# Nanobody substitutions against a minor tail protein from Pseudomonadota

Target sequence: MPGTWKSRTRRNRSVLIKDPDATLDYGVDWSDYLEAGETLTMSSWSATPAGELALTGEANGASSASVVVAGGTRGRVYRLTNRVTTSAGRTDERSITIRVEHR

Starting nanobody, numbered sequentially along the chain: EVQLVESGGRLVRTGGSLRLSCAASGDISNIKYIGWFRQAPGKEREVVAEIELSEDKRWHADFVKGRFTISRDNAKNTVYLQMNSLKPEDTAVYYCAAFESEGDGALIAHWGQGTQVTVSS

Co-folded model of the target and the binder:
């Protein structure tokens, strides 16, 4: 289970680890950004560098957004960016860093 | 590993009712959200209802408001979707999803295999 013990230590991961052969769903929790009663209404995703990760299955709940991620080259680091619009018409973006490594 | 098993999907008539169950197992200590999604043939997967677990905040999409209710039984680690006044448009595979916090606002989603709901005219 990626990151479990590391999230409990003072050396918390700022970078998520993905096996190049895995297909995983990543997401961003927007609850700290949203005001009372405010929800996500649109969500889209992109990755930098482009063309290496396959992004599919974009979805959002009321306070979270997710995407299915496949691919990636061993030893490379990618920035996944989630851009959202809220029920109050606000638009913002946040990013997750993914490092692709062997298991 | 978090595992989710949906059950309860079946064929029902228009106007009927159905309750879906999602049993969660494994290391669920960091799950922040759990909810129901659906996917009809040729359409995108869409969120139906969701619970934020720490504060027990519940949310339902507008297209099911008043008809579907999400609930949970903490003793059984099970989340339910009560579906009333079913319409043919509700025909879809229904998925349970759990969103695990990885810190710093990052999430990992875990999905069940889905349960088919078919609503006949």
């Amino acid at each position: 289970m990626p990151g479990t013990w590391k999230s409990r230590t003072r050396r918390n991961r700022s970078v998520l680890i993905k096996d190049p052969d895995a297909t995983l769903d990543y997401g961003v929790d927007w609850s700290d950004y949203l005001e009372a009663g405010e929800t996500l209404t649109m969500s889209s995703w992109s990755a930098t560098p482009a063309g290496e990760l396959a992004l599919t299955g974009e979805a959002n709940g009321a306070s979270s957004a997710s995407v299915v991620v496949a691919g990636g080259t061993r030893g490379r680091v990618y920035r996944l960016t989630n851009r959202v619009t809220t029920s109050a018409g606000r638009t913002d973006e946040r990013s997750i860093t993914i490092r692709v490594e062997h298991r | 590993e978090v595992q989710l098993v949906e059950s309860g999907g079946r064929l029902v008539r228009t106007g009927g009712s159905l309750r879906l169950s999602c049993a969660a197992s494994g290391d669920i200590s960091n799950i922040k959200y759990i909810g129901w999604f659906r996917q009809a043939p040729g359409k995108e997967r869409e969120v139906v209802a969701e619970i934020e677990l720490s504060e027990d905040k519940r949310w339902h999409a507008d297209f099911v408001k008043g008809r579907f209710t999400i609930s949970r039984d903490n003793a059984k680690n099970t989340v339910y979707l009560q579906m009333n006044s079913l319409k043919p448009e509700d025909t879809a595979v229904y998925y349970c999803a759990a969103f695990e916090s990885e810190g710093d606002g990052a999430l990992i989603a875990h999905w069940g295999q889905g349960t088919q709901v078919t609503v006949s005219s």

Structures and binding changes alike are computed rather than measured, with variants ranked by how a prediction model rates their interfaces.

## E102L

E102L, in CDR3, ranks better than the starting design. The glutamate only grazes target L16, whereas the leucine packs against it. A nonpolar side chain probably suits this hydrophobic neighbour better than a carboxylate, which is costly to remove from water. The variant becomes the incumbent, the design on which further substitutions are made.

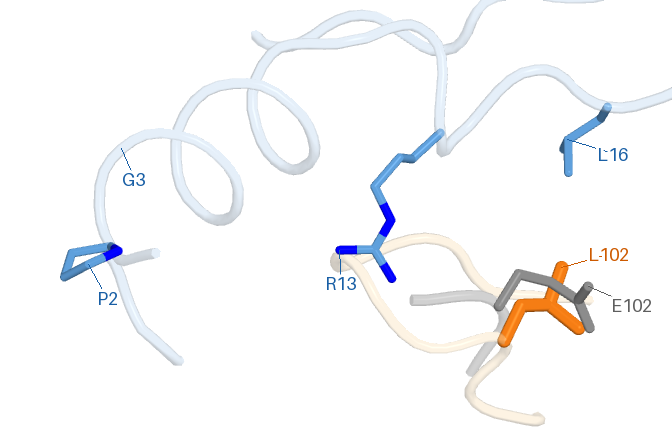
E102L near target R13 and L16, with the old side chain in gray, the new one in orange and target residues in blue. In every panel, a dashed line is a polar contact in that particular model; the description keeps to bonds found in a majority of the models.

## E50I

The CDR2 substitution E50I ranks far worse than the incumbent. Binder E50 hydrogen-bonds to the backbone of target A62, in a loop, and an isoleucine side chain cannot make that bond. Its loss may contribute, but the variant cannot be placed reliably on the target, so its contacts are unknown.

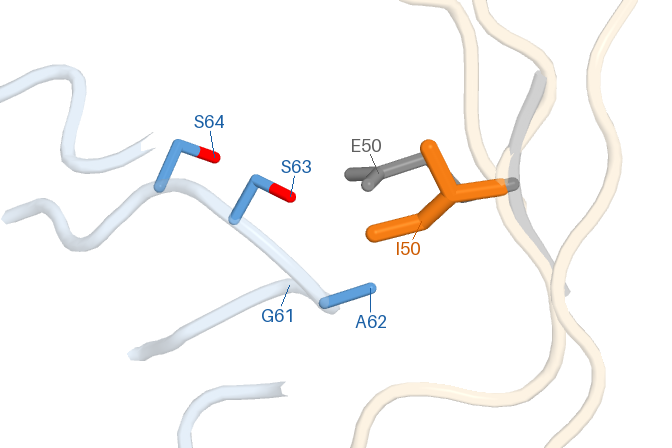
E50I laid onto the earlier design's pose, beside target G61, A62, S63 and S64.

## G105K

G105K, in CDR3, leaves the ranking essentially unchanged. The main-chain hydrogen bond with target D29 persists, and the lysine adds packing and a salt bridge with target D32. The new ion pair may only repay the cost of desolvating and ordering a flexible side chain. The incumbent keeps G105.

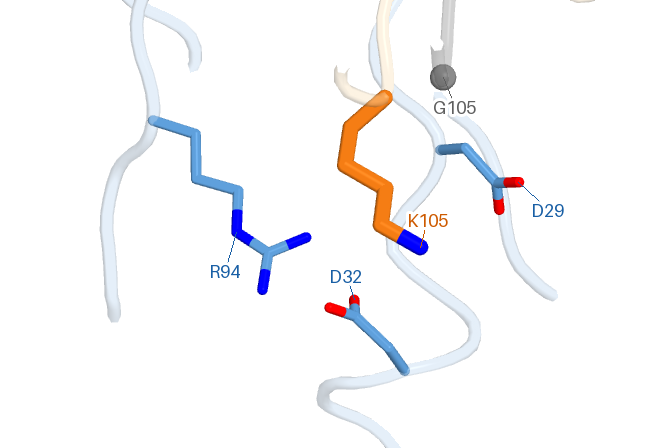
G105K with target D29, D32 and R94.

## E50L

With E50L, the design ranks far worse. Leucine, like isoleucine, has no polar group to replace the glutamate's bond to the backbone of target A62, and again no dependable pose emerges. The similar result from two differently branched side chains suggests that a hydrocarbon is a poor match for this site.

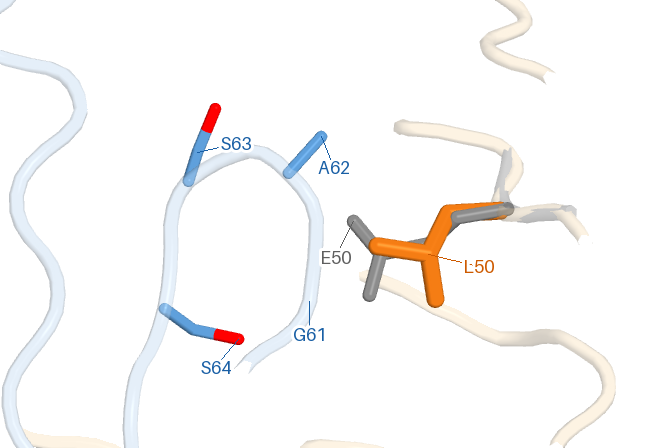
E50L superimposed on the earlier design's pose, with target residues G61 to S64.

## F99D

F99D, in CDR3, ranks far worse than the incumbent. The phenylalanine makes only glancing contact with target S64 and S66, while the aspartate gains a hydrogen bond to S64, so the contacts alone do not explain the drop. The ring may support the shape of CDR3, or a partly buried charge may cost more than the bond returns.

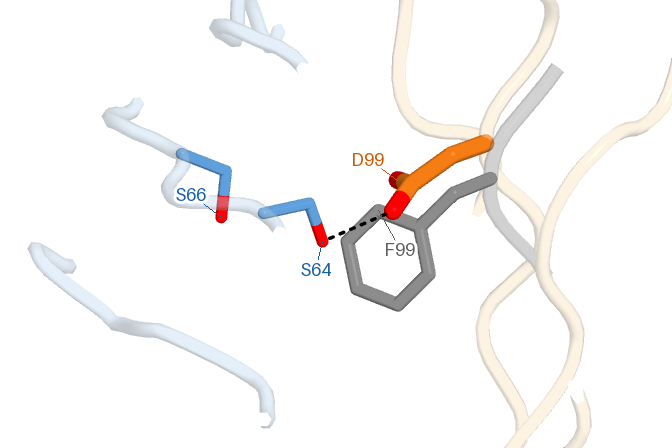
F99D beside target S64 and S66.

## L102I

The L102I variant ranks about level with the incumbent. Isoleucine preserves the packing against target L16 and also reaches target W5, without evident benefit. Either aliphatic side chain appears adequate for this hydrophobic patch, and the binder retains L102.

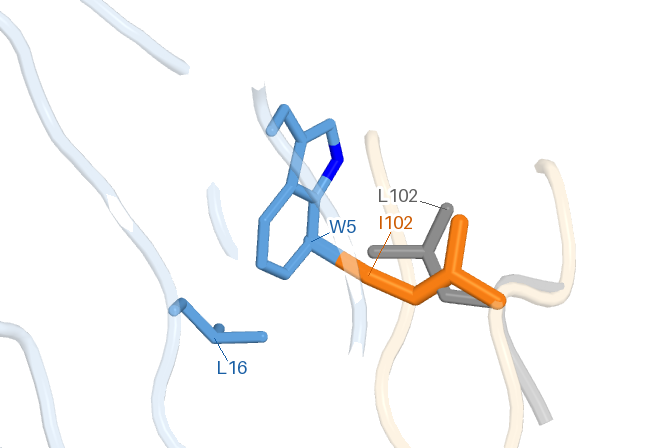
L102I with target W5 and L16.

## L107K

L107K, in CDR3, ranks far worse. The leucine lies across target G27, V28 and D29 while its backbone hydrogen-bonds to that of G27. The lysine variant has no trustworthy pose to compare. A plausible reading is that leucine shields the backbone pairing from water, a role poorly suited to a charged side chain.

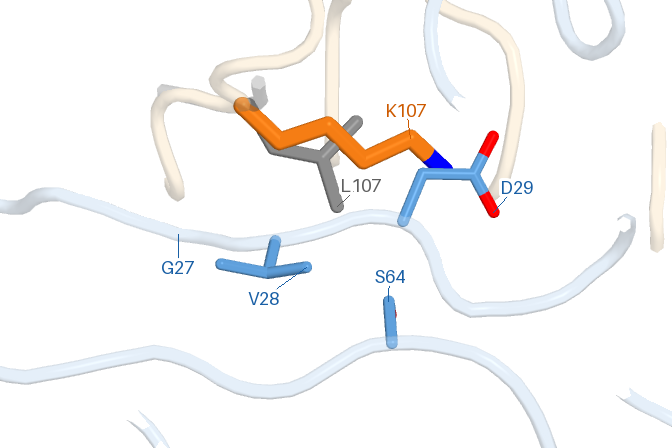
L107K with target G27, V28, D29 and S64.

## E50R

Reversing the charge with E50R gives a far worse ranking. The bond to the backbone of target A62 disappears, and the nanobody adopts a different pose in which the arginine hydrogen-bonds to target S66 and the backbone of G57. The longer, positive side chain probably cannot fit the original arrangement, and its new bonds do not appear to compensate.

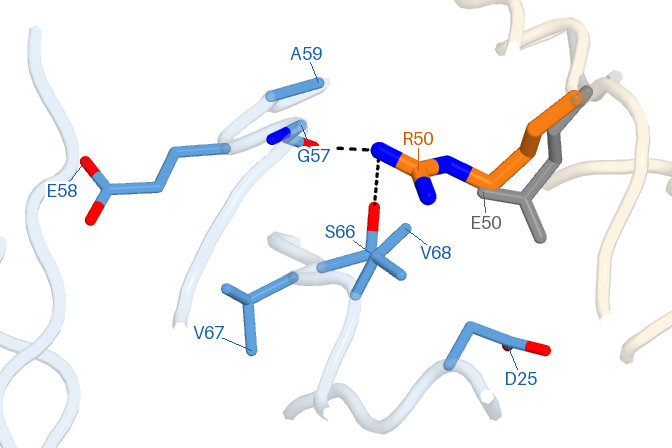
E50R with the old binder laid onto the new pose, near target G57, A59, S66 and V68.

## E50S

E50S ranks worse than the incumbent. The short serine loses the bond to target A62 and only brushes G61. Elsewhere, binder Y33 gains a hydrogen bond to target S63, binder R45 a salt bridge with target D25, and binder F99 packing against target S66. These gains may explain why the penalty is milder than with the bulkier replacements. E50 stays.

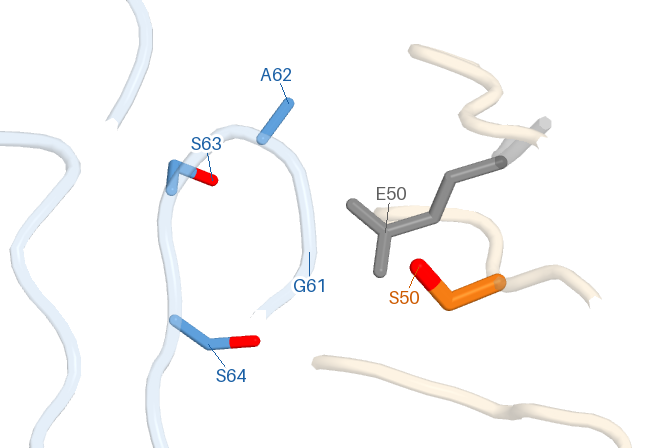
E50S beside target G61, A62, S63 and S64.

## K32Y

In CDR1, K32Y ranks far worse. The lysine packs against target D29, forms a salt bridge with it and hydrogen-bonds to target S31, whereas the tyrosine keeps only marginal contact with D29. Losing the positive partner for this aspartate is the likely cause.

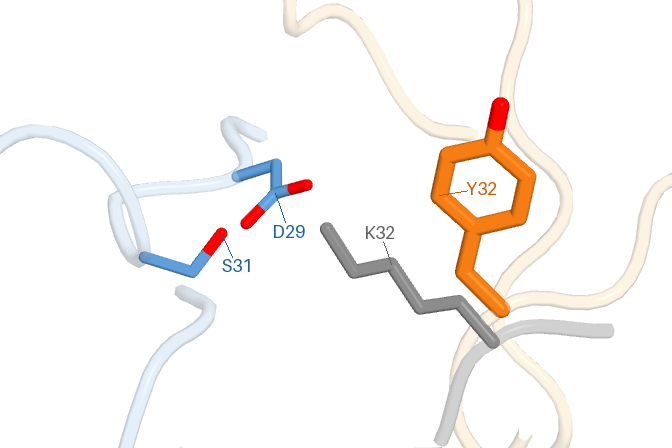
K32Y with target D29 and S31.

## A109N

The CDR3 variant A109N ranks worse. Asparagine retains the alanine's main-chain hydrogen bond and packing with target D25 and adds another hydrogen bond to that residue. The contacts offer no direct reason for the decline, although the amide may give up more favorable interactions with water than it gains at the interface.

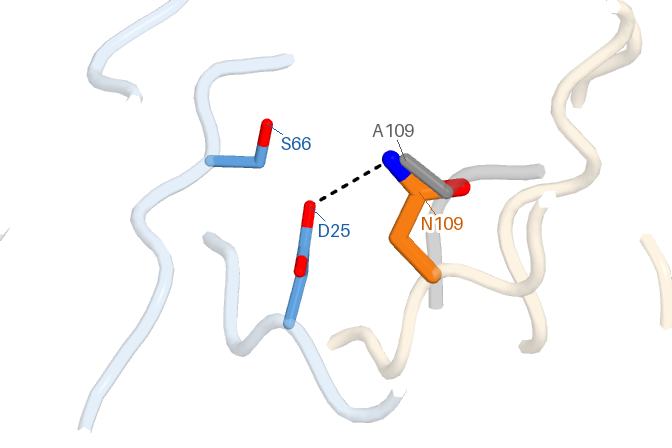
A109N with target D25 and S66.

## A109L

A109L ranks better than the incumbent. Leucine keeps the main-chain bond and packing with target D25 and extends to target S66. The pose shifts as well: binder Y33 gains a hydrogen bond to target S63, binder V47 moves from target N60 and G61 to A59, and binder E50 exchanges its bond to target A62 for one to S64.

The larger nonpolar side chain may fill space that alanine leaves open, though its effect cannot be separated from the rearrangement. The new incumbent carries E102L and A109L.

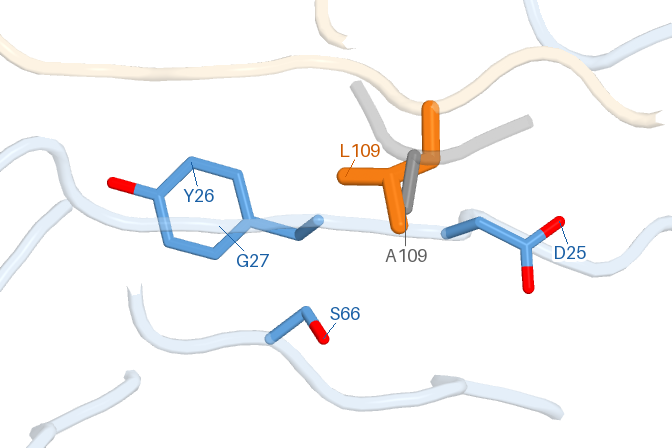
A109L among target D25, Y26, G27 and S66.

## Y33R

Y33R, in CDR1, ranks far worse than the updated incumbent. The tyrosine hydrogen-bonds to target D29 and S63 and packs against D29 and S64. Arginine keeps the S63 bond and forms a salt bridge with D29, but loses the packing. Among other changes, the bonds from binder K32 to target S31 and from binder E50 to target S64 disappear. An added ion pair seems a poor exchange for the ring's fit.

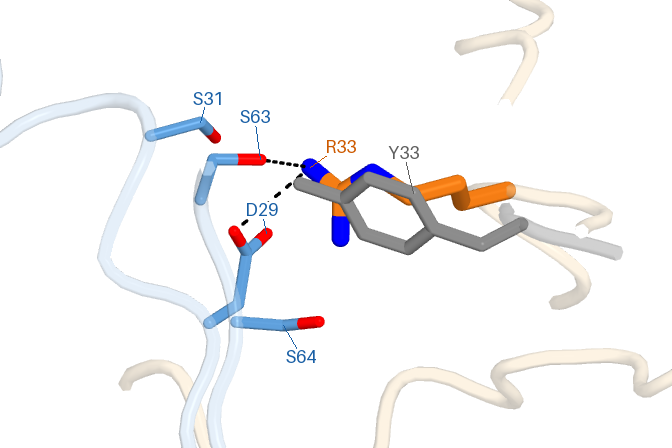
Y33R with target D29, S31, S63 and S64.

## A106I

A better ranking follows from A106I, in CDR3. The alanine scarcely reaches target G27, whereas isoleucine packs against target I96 in a strand. This hydrophobic pairing probably outweighs the accompanying loss of packing between binder D104 and target R13. A106I joins E102L and A109L in the incumbent.

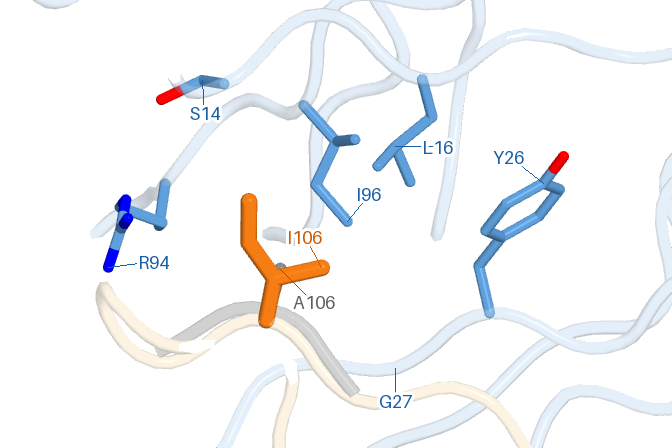
A106I near target L16, Y26, G27, R94 and I96.

## L109T

L109T ranks far worse. Leucine's contacts with target D25 and S66, including the main-chain bond to D25, give way to no consistent contact at all. The pose shifts, binder I106 leaves target I96 for G27 and V28, and binder G105 loses its backbone bond to target D29. Binder F99 also comes off target S64. The shorter, polar, beta-branched threonine appears unable to hold CDR3 in its previous alignment.

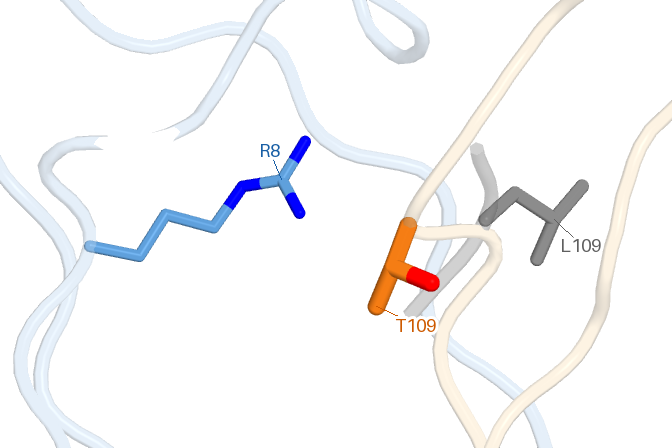
L109T with the old binder laid onto the new pose, showing target R8.

## Y33K

The Y33K variant ranks far worse than the incumbent. Lysine hydrogen-bonds to target S63 and S64 but lacks the tyrosine's packing and its bond to target D29. Binder R45, V47 and E50 also lose their respective contacts with target D25, A59 and S64. As with arginine, a flexible cation seems unable to provide the ring's support.

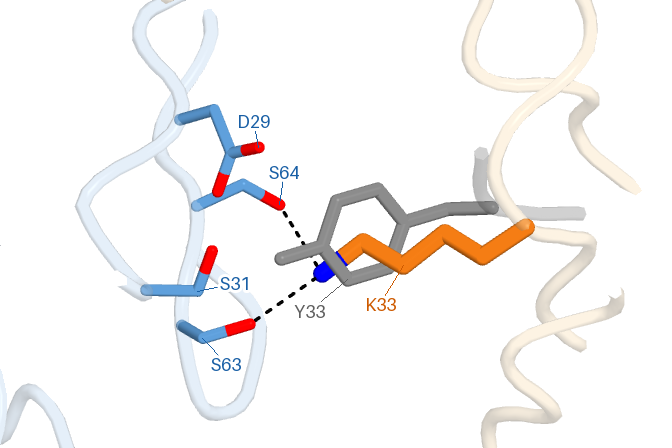
Y33K beside target D29, S31, S63 and S64.

## K32R

K32R makes no appreciable difference to the ranking. Arginine preserves the salt bridge with target D29 and the hydrogen bond to target S31, though not the lysine's packing against D29. Together with K32Y, this suggests that charge and hydrogen bonding matter more here than exact shape. The incumbent keeps K32.

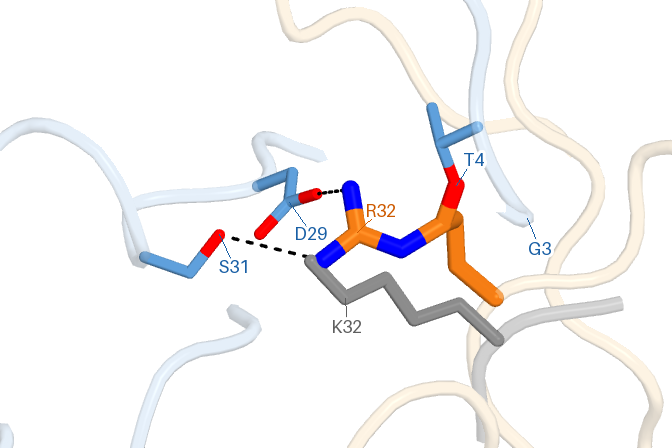
K32R with target G3, T4, D29 and S31.

## Y33R in the A106I background

Made on the incumbent that includes A106I, Y33R again ranks far worse. Arginine pairs with target D29 and bonds to S63 without reproducing the tyrosine's packing. Binder I108 gains contact with target Y26, but binder R45, V47 and E50 lose the same contacts as in Y33K. The repeated pattern suggests that Y33 helps position the surrounding interface.

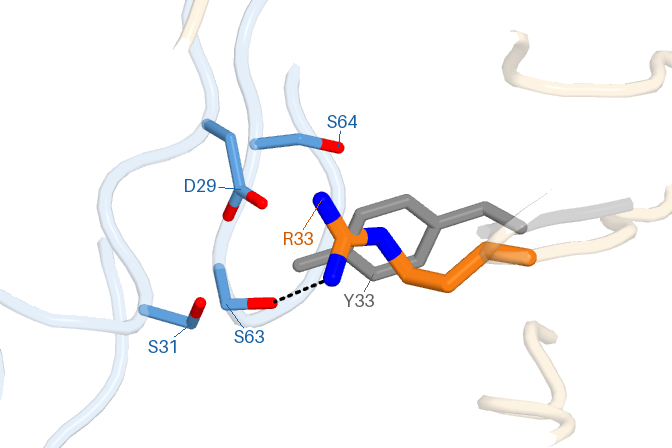
Y33R and the target residues D29, S31, S63 and S64.

## E102L, A106I and A109L together

The best design carries E102L, A106I and A109L. It ranks far better than the starting nanobody, and its interface is predicted with confidence.

Final sequence: EVQLVESGGRLVRTGGSLRLSCAASGDISNIKYIGWFRQAPGKEREVVAEIELSEDKRWHADFVKGRFTISRDNAKNTVYLQMNSLKPEDTAVYYCAAFESLGDGILILHWGQGTQVTVSS

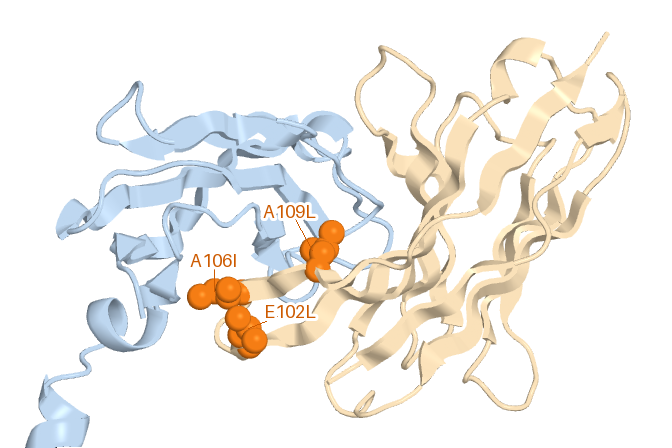
The final complex, with the target in pale blue, the binder in pale orange and the side chains changed by E102L, A106I and A109L as orange spheres.

The predictions favor a binder whose CDR3 runs along the target strand from D25 to D29, with binder G105, L107 and L109 making backbone hydrogen bonds to target D29, G27 and D25, respectively. Sizeable nonpolar side chains are preferred around this pairing: leucine or isoleucine at 102 against target L16, isoleucine at 106 against target I96, leucine at 107 over the strand, and leucine at 109 against target D25 and S66. Phenylalanine at 99 packs against target S64.

Outside CDR3, the preferred chemistry is more polar. Predicted binding is best with lysine or arginine at 32 for target D29 and S31, tyrosine at 33 for both packing and hydrogen bonds, and glutamate at 50 to accept a hydrogen bond from target S64. Binder R45 and W111 engage target D25, and binder V47 and W59 rest on the target loop from A59 to A62, although no variant tests these four positions.

The predictions disfavor aspartate at binder position 99, lysine at 107, asparagine or threonine at 109, tyrosine at 32, a flexible cation at 33, and every tested replacement of E50. They also give little reason to add polar contacts for their own sake, since the new hydrogen bonds or salt bridges of F99D, G105K and A109N bring no improvement. The gains in predicted binding come with added nonpolar packing in CDR3 that leaves its backbone pairing intact.